# A helical minibinder against a Penicillium DUF124 protein

## The starting design and its site

The starting design was a 93-residue helical minibinder that laid its second and third helices against a site made mostly of strands. Its target was a DUF124 domain-containing protein from Penicillium, possibly just one domain of that protein.

Target sequence: MPQGTGTLTSDKGRVLGQFEVEGAQYIFVGNLTGFGQSFSIPNADVTYDAADQLHKESEGFEELPMEKDQIELRLKNGVAITGGFDMPFSDSEVKKGTIVGGGGKWLKL

Starting design: NNEEEEEELLNMSKMDRVILSIVLELLKRAYDNGDDVESVVEIIKYLLKVASNPIVISILERLIDFLENVKDEDFLRDKIKDAIEEIEKILSQ

Here is the predicted structure of the unmutated complex.
Amino acid sequence: MPQGTGTLTSDKGRVLGQFEVEGAQYIFVGNLTGFGQSFSIPNADVTYDAADQLHKESEGFEELPMEKDQIELRLKNGVAITGGFDMPFSDSEVKKGTIVGGGGKWLKL
Amino acid sequence: NNEEEEEELLNMSKMDRVILSIVLELLKRAYDNGDDVESVVEIIKYLLKVASNPIVISILERLIDFLENVKDEDFLRDKIKDAIEEIEKILSQ
Repeated sequence: MPQGTGTLTSDKGRVLGQFEVEGAQYIFVGNLTGFGQSFSIPNADVTYDAADQLHKESEGFEELPMEKDQIELRLKNGVAITGGFDMPFSDSEVKKGTIVGGGGKWLKL
Repeated sequence: NNEEEEEELLNMSKMDRVILSIVLELLKRAYDNGDDVESVVEIIKYLLKVASNPIVISILERLIDFLENVKDEDFLRDKIKDAIEEIEKILSQ
């Protein structure tokens, strides 16, 4: 299964990822809904079927429950970004049943 | 004023530092290769959507302005070099 690696940062619901995919660099620019606290994912993975899924058109996330120690951002076209937070959240920071959504788009550097 | 700018830069978020790092890489490639300015402008416009620090936003807006409007290649190259030096100084702090 094709896979890229990189980082993902979120700041008050604004999302920026940077990944190496098949020898090229891509950025992901988007937003999260449902969770507004900042976080960093220093070792993020992106999985896809074909690299042309990493495109400039807006793609939405599937709405998924959020966990304290990691995130999964699954775009509706089948691309998924996953990774563990550098600083896991506490129970008071992520209420049970918190659902995240949003979306974004890709740009090849 | 310089004191307010220095205080704002001290409050730069991790995301703003990542934004400047990406921009720095793009500018260095443009400087070295005599480059695809339209592509750089497009990327900076997207990065501007997630920037939050006012000084970072100002830098990105100025970059977009001169990359879109400066047509003389030698002058453009000089402005790119100046921007690289400015961003390197900020990131070294």

From helix 2, Met15, Val18 and Ile22 gathered around the target's Leu16, while Lys14 reached its Ser40 and Asp86. From helix 3, Leu47 and Val50 also met the target's Leu16, and Glu42, Ile43 and Tyr46 lay along its Lys105, Leu107 and Leu109.

Every structure and binding outcome described here was predicted by computation, not measured. Each candidate was made from the best design so far, called the template, and compared with it.

## The two helices on the target's strands

The first candidate had leucine in place of Ile43, which had rested on the target's Leu109, and glutamate in place of Val50, which had touched its Arg14 and Leu16. It underperformed badly in silico and was dropped. Leu43 shifted to the target's Leu107, while Glu50 gained a salt bridge and a backbone hydrogen bond with its Arg14 but left Leu16. The binder's Glu42 also lost its contacts. The new polar bonds may not have repaid the disturbed packing, though the effects of the two mutations could not be separated.

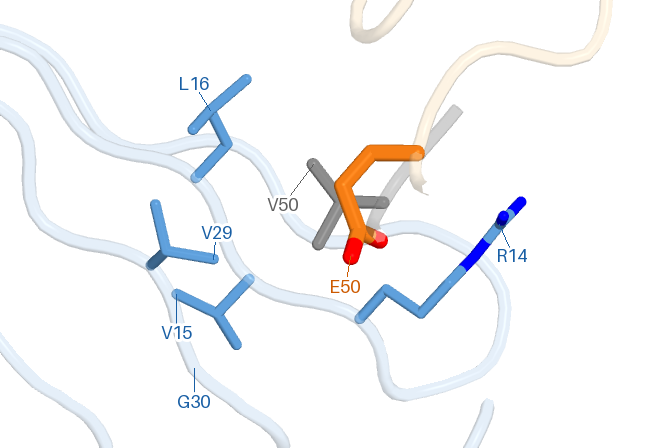
Glutamate in place of Val50 near the target's Arg14, Leu16 and Val29, with the old side chain gray, the new one orange and target residues blue. The close-ups each come from a single predicted structure, whose polar contacts are dashed; the discussion ignores those that don't recur across predictions.

The next candidate combined leucine in place of Val18, a contact of the target's Leu16, with aspartate in place of Lys49, which had sat near the like charge of its Lys105. By the model, it was about as likely to bind as the template, and neither mutation was kept. Leu18 still met the target's Leu16, and Asp49 only grazed its Arg14. Removing the apparent repulsion brought no visible benefit in this pairing.

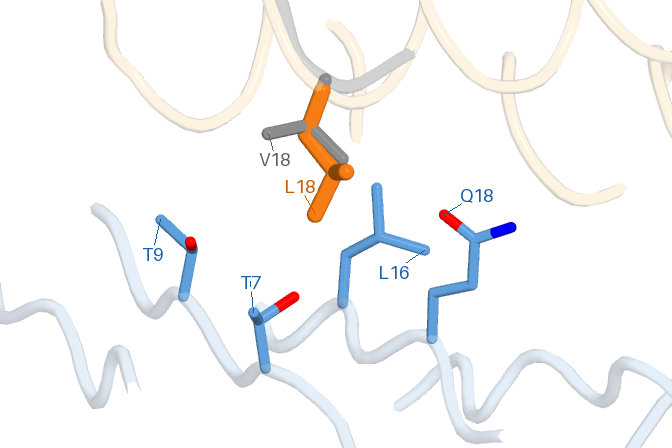
Leucine in place of Val18, with the target's Thr7, Thr9, Leu16 and Gln18.

Methionine in place of Lys14 was then paired with phenylalanine in place of Tyr46. The lysine had formed a hydrogen bond to the target's Ser40 and a salt bridge to its Asp86, and the tyrosine had lain against its Lys105 and Leu107. Performance in silico was essentially level, so the template stayed. Met14 gave up both polar bonds, while Phe46 extended its packing to the target's Ile27, Val29 and Trp106. A loss and a gain may have cancelled, or neither mattered much.

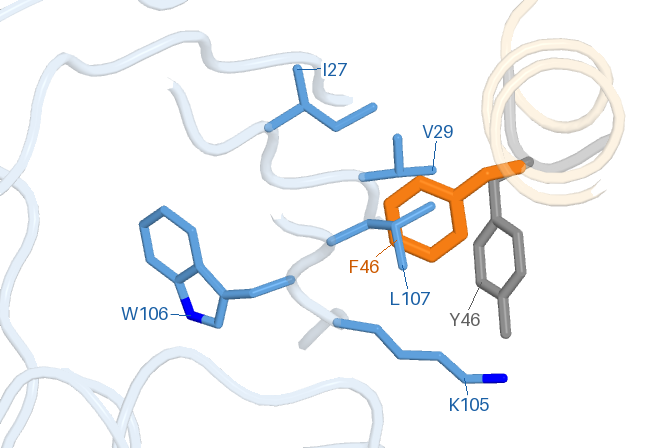
Phenylalanine in place of Tyr46, with the target's Ile27, Val29, Lys105, Trp106 and Leu107.

Another candidate carried arginine in place of Met15, which had nestled among the target's Thr9, Ser10, Asp11, Arg14, Val15 and Leu16. The model found it far less likely to bind, and it was discarded. Arg15 hydrogen-bonded to the backbone of the target's Arg14 but packed only against Thr9 and Leu16, and the binder's Val18 lost its contact. A positive charge beside the target's own arginine was probably a poor substitute for a snug nonpolar side chain.

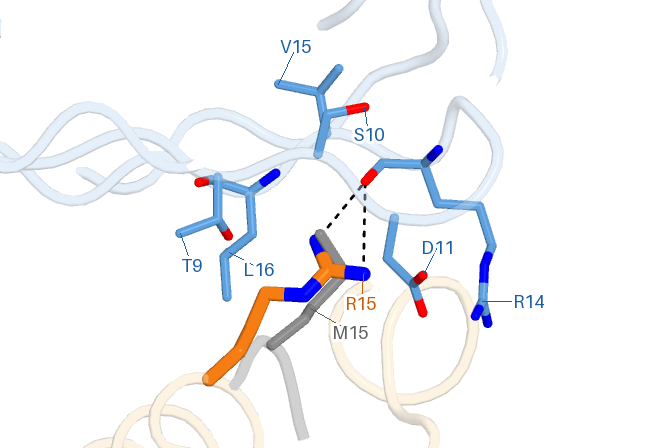
Arginine in place of Met15, among the target's Thr9 to Asp11 and Arg14 to Leu16.

Glutamine in place of Met15, in the same pocket, came with glutamine in place of Ala51, whose backbone had hydrogen-bonded to the target's Arg14. This candidate underperformed by a wide margin in silico and was not retained. Gln15 made hydrogen bonds to the target's Thr9 and the backbone of Arg14 but packed less extensively, and Gln51 held no lasting contact. The result fitted a pocket that prefers nonpolar filling, although the mutation at 51 could have contributed.

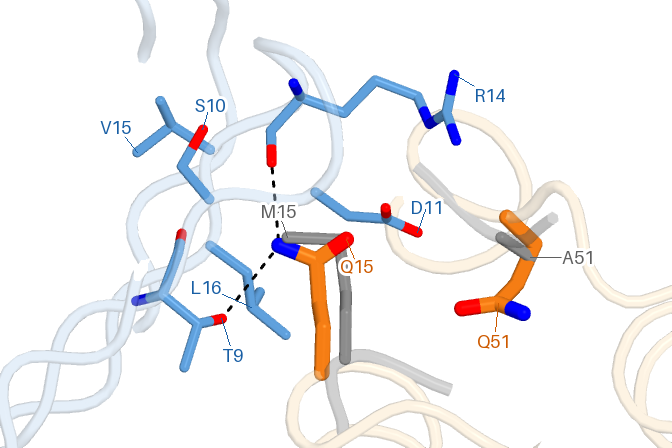
Glutamine in place of both Met15 and Ala51, with the target's Thr9 to Asp11 and Arg14 to Leu16.

## Helix 4 and the patch around the target's Ile27

Lysine in place of Arg62 altered a position on helix 4 that had no stable contact with the target. The modelled likelihood of binding hardly moved, and the arginine stayed. Lys62 made no contact either, as might be expected of a charge-preserving swap away from the interface.

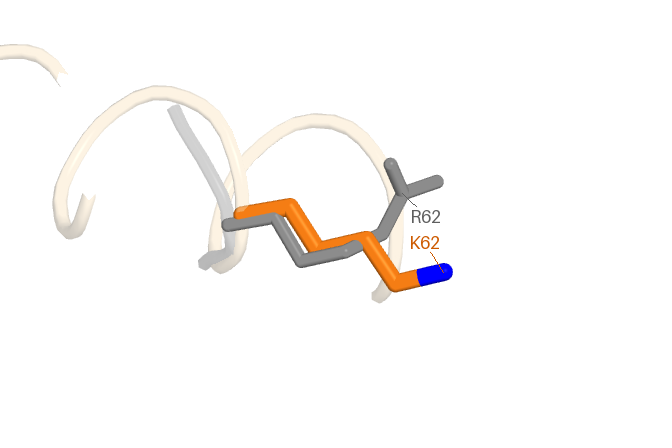
Lysine in place of Arg62, with no target residue near enough to be drawn.

On helix 3, methionine in place of Ile43 changed the side chain resting on the target's Leu109. The candidate fell far short of the template in silico and was set aside. Met43 touched more of the target, reaching Ile27 and Leu107 as well as Leu109, but the binder's Leu47 lost its contact with Ile27. The longer, more flexible chain may have intruded on its neighbor's packing, which would make isoleucine's shape more valuable than extra reach.

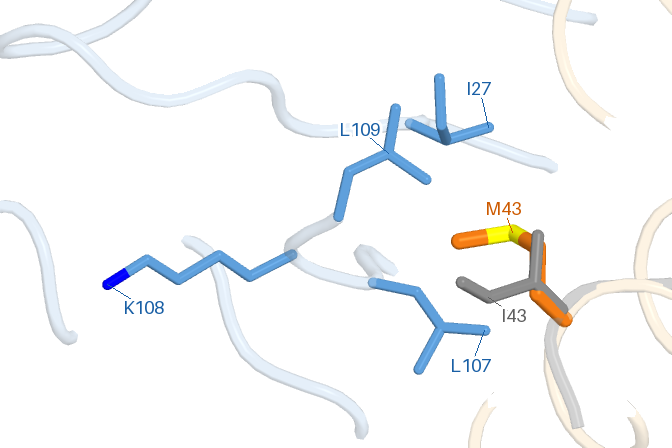
Methionine in place of Ile43, with the target's Ile27, Leu107, Lys108 and Leu109.

On helix 2, phenylalanine in place of Ile22 replaced a contact with the target's Leu16, Gln18 and Leu109. Binding became much less likely by the model, and the isoleucine was retained. Phe22 reached the target's Gly17 and Ile27 but left Leu109, and the binder's Met15, Val18 and Glu42 all lost packing. The ring was probably too bulky to let the helices settle as before.

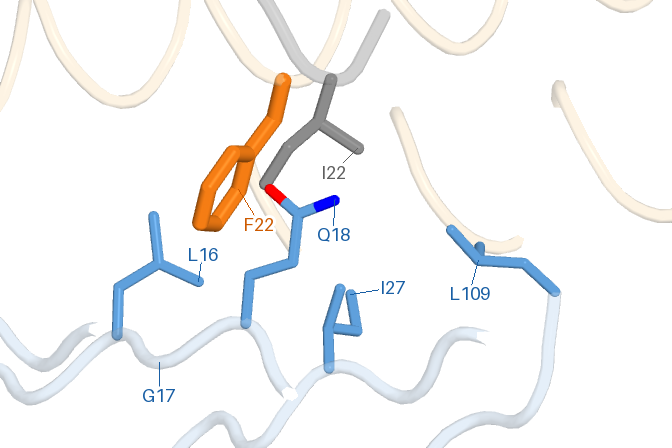
Phenylalanine in place of Ile22, with the target's Leu16, Gly17, Gln18, Ile27 and Leu109.

## The flanks near the target's Lys105 and Ser40

One candidate had valine in place of Arg29, which had only brushed the target's Leu109, and valine in place of Tyr46, which had lain on its Lys105 and Leu107. It underperformed severely in silico, leaving the template unchanged. Val29 of the binder had no steady contact, and Val46 met the target's Val29 and Leu107 but no longer Lys105. Losing that lysine may have mattered, as may valine's low tendency to form helices, but neither mutation was tested alone.

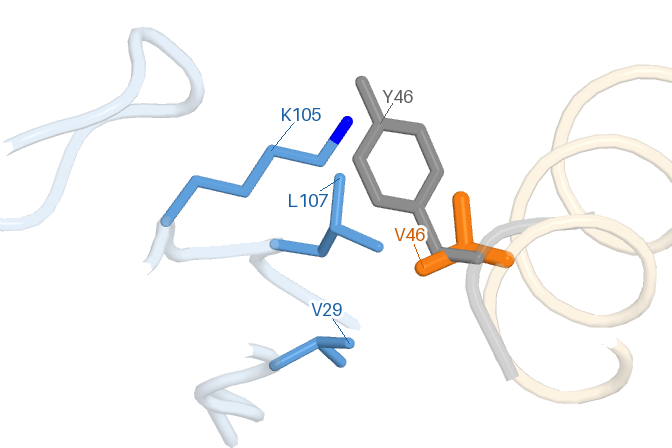
Valine in place of Tyr46, with the target's Val29, Lys105 and Leu107.

Asparagine in place of Lys14 changed the partner of the target's Ser40 and Asp86. By the model, this candidate was neither more nor less likely to bind, and it was not adopted. Asn14 merely skimmed the target's Thr9 and Ser40, with no salt bridge. Together with the earlier methionine, this suggested that the lysine's polar bonds contributed little, perhaps because water competes for them.

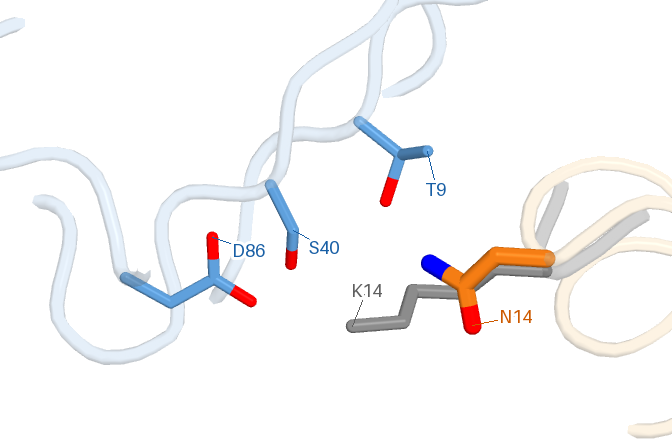
Asparagine in place of Lys14, with the target's Thr9, Ser40 and Asp86.

Asparagine in place of Tyr46 came next, at the position lying against the target's Lys105 and Leu107. This candidate outperformed the template in silico and took over that role. Asn46 still packed against the target's Leu107 and now hydrogen-bonded to its Lys105. A compact polar group probably suited the lysine's charged tip better than a large ring did, and valine, though small, had offered no such bond.

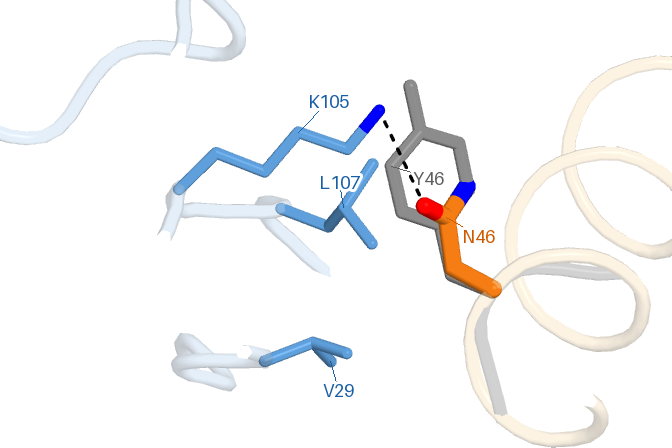
Asparagine in place of Tyr46, with the target's Val29, Lys105 and Leu107.

The new template received glutamine in place of Glu42 and alanine in place of Ile43. The glutamate had formed a salt bridge with the target's Lys56 and touched its Leu107, and the isoleucine had covered its Leu109. The pair was less likely to bind, by the model, and was dropped. Both new side chains barely reached the target, and the binder's Ile22 and Asn46 lost packing on Leu109 and Leu107, respectively. The missing charge, the missing bulk or both could have loosened this corner.

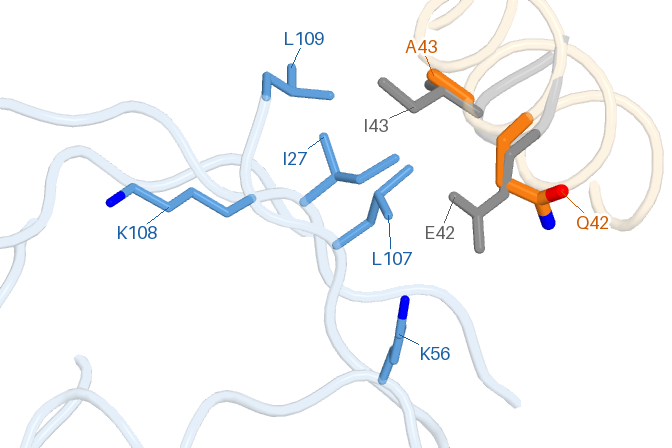
Alanine in place of Ile43 and glutamine in place of Glu42, with the target's Ile27, Lys56 and Leu107 to Leu109.

## The Thr9 to Leu16 pocket and the surrounding rim

Isoleucine in place of Asn2, a helix 1 residue with no steady target contact, was combined with leucine in place of Met15, which had filled the pocket between the target's Thr9 and Leu16. The candidate outperformed the template in silico, and both mutations were carried forward. Ile2 stayed off the target, Leu15 kept all of methionine's contacts, and the binder's Val50 moved from the target's Leu16 to its Val29. Leucine may have filled the same space with less flexibility, but the contacts did not explain the gain, and a role for Ile2 could not be excluded.

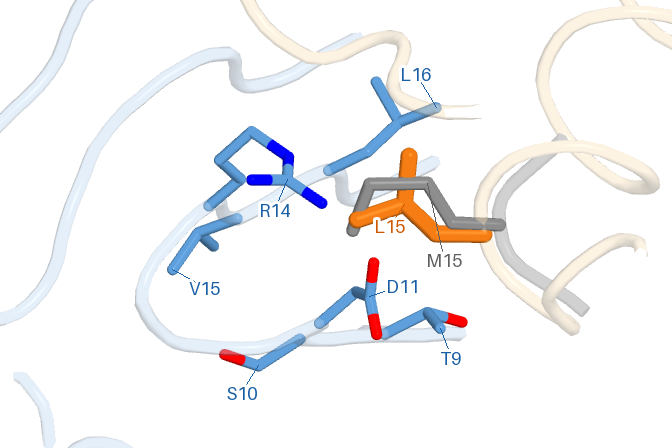
Leucine in place of Met15, among the target's Thr9 to Asp11 and Arg14 to Leu16.

Phenylalanine in place of Glu25, which had no stable target contact, was tried with isoleucine in place of Val50, which now touched the target's Arg14 and Val29. The candidate roughly matched the template in silico and was not kept. Phe25 reached the target's Leu109, while Ile50 added packing on Leu16 and a backbone hydrogen bond to Arg14. There appeared to be room for a slightly larger nonpolar residue at 50, with no evident reward.

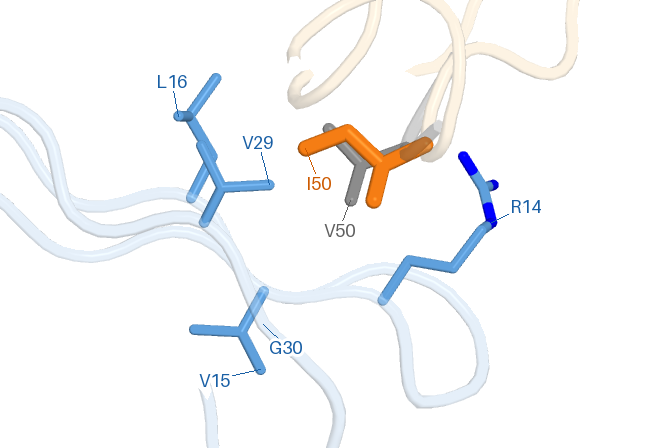
Isoleucine in place of Val50, with the target's Arg14, Val15, Leu16, Val29 and Gly30.

Glutamate in place of Asn46 changed the residue that had hydrogen-bonded to the target's Lys105 and touched its Leu107. The model rated binding about equally likely, so asparagine remained. Glu46 packed against both target residues and formed a salt bridge with the lysine. Either polar partner seemed to serve, and a full charge added nothing apparent.

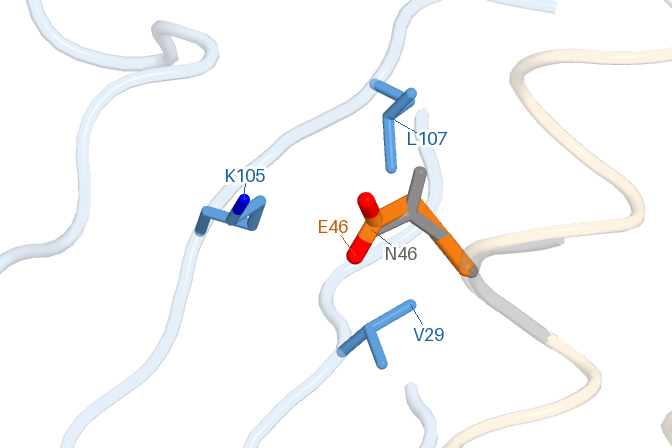
Glutamate in place of Asn46, with the target's Val29, Lys105 and Leu107.

Phenylalanine in place of Glu25 was also tested alone, at a position that had remained clear of the target. It performed much like the template in silico and was again left out. The ring once more lay on the target's Leu109. The binder's Ile22, Leu26 and Ile43 already met that leucine, so further cover may have been redundant.

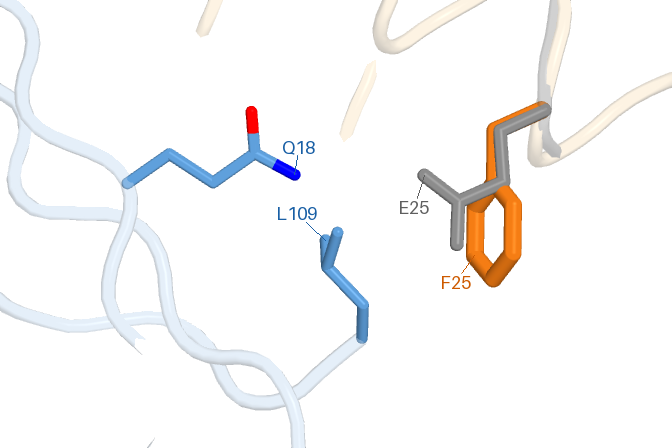
Phenylalanine in place of Glu25, with the target's Gln18 and Leu109.

Phenylalanine in place of Val18 enlarged a side chain that had sat against the target's Leu16. By the model, this candidate was far less likely to bind, and valine stayed. The prediction gave no reliable placement, so no new contacts could be read. Since leucine had been tolerated here in a paired mutation, a rigid ring may simply have exceeded the available space.

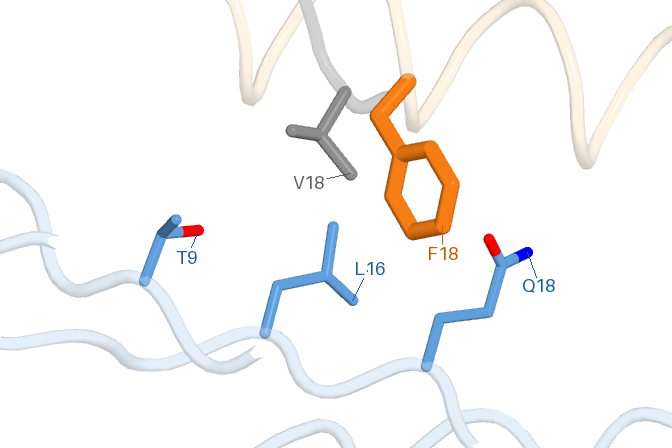
Phenylalanine in place of Val18, with the target's Thr9, Leu16 and Gln18.

Serine in place of Asn1, which had no steady target contact, accompanied lysine in place of Arg29, which had grazed the target's Leu109. Performance in silico was about unchanged, and the template was retained. Ser1 stayed clear of the target and Lys29 grazed the same leucine, consistent with mild swaps at peripheral positions.

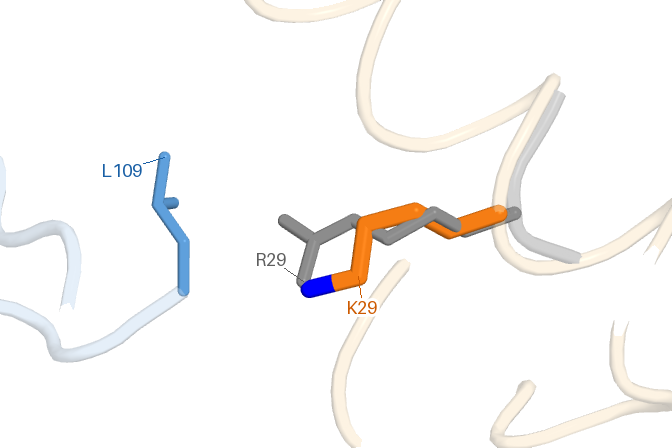
Lysine in place of Arg29, beside the target's Leu109.

## The resulting design

The best design overall carried isoleucine in place of Asn2, leucine in place of Met15 and asparagine in place of Tyr46. It far outperformed the starting design in silico, and its interface was predicted with confidence.

Final design: NIEEEEEELLNMSKLDRVILSIVLELLKRAYDNGDDVESVVEIIKNLLKVASNPIVISILERLIDFLENVKDEDFLRDKIKDAIEEIEKILSQ

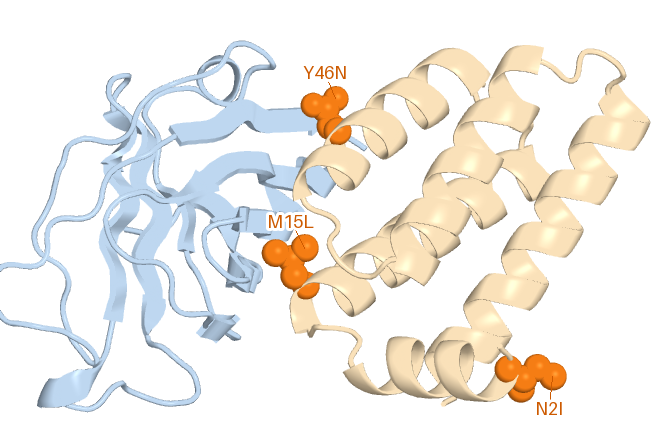
The whole final complex, with the target pale blue, the binder pale orange and side chains that differ from the start as orange spheres.

## What this target wants from a binder

The predictions favored a closely fitted aliphatic core. Binder position 15 did best with a nonpolar side chain, leucine in the final design, in the pocket between the target's Thr9 and Leu16. Val18, Ile22 and Leu47 covered the target's Leu16, while Ile22, Leu26 and Ile43 met its Leu109. Position 50 accepted valine or isoleucine beside the target's Arg14 and Val29. Leu26 and Leu47 were never varied, so their importance was inferred from contacts alone.

At the edge, the predictions favored asparagine or glutamate at binder position 46, facing the target's Lys105. The binder's Glu42 kept its salt bridge to the target's Lys56, though its value was never isolated. Binder positions 14, 25 and 62 tolerated the substitutions tried.

The predictions argued against aromatic rings at binder positions 18 and 22, arginine at 15 and methionine at 43. Glutamine at 15, leucine or alanine at 43, valine at 46 and glutamate at 50 were also suspect, but each appeared only alongside another mutation. Extra contacts alone were a poor guide to predicted binding, especially when they came at the cost of neighboring packing.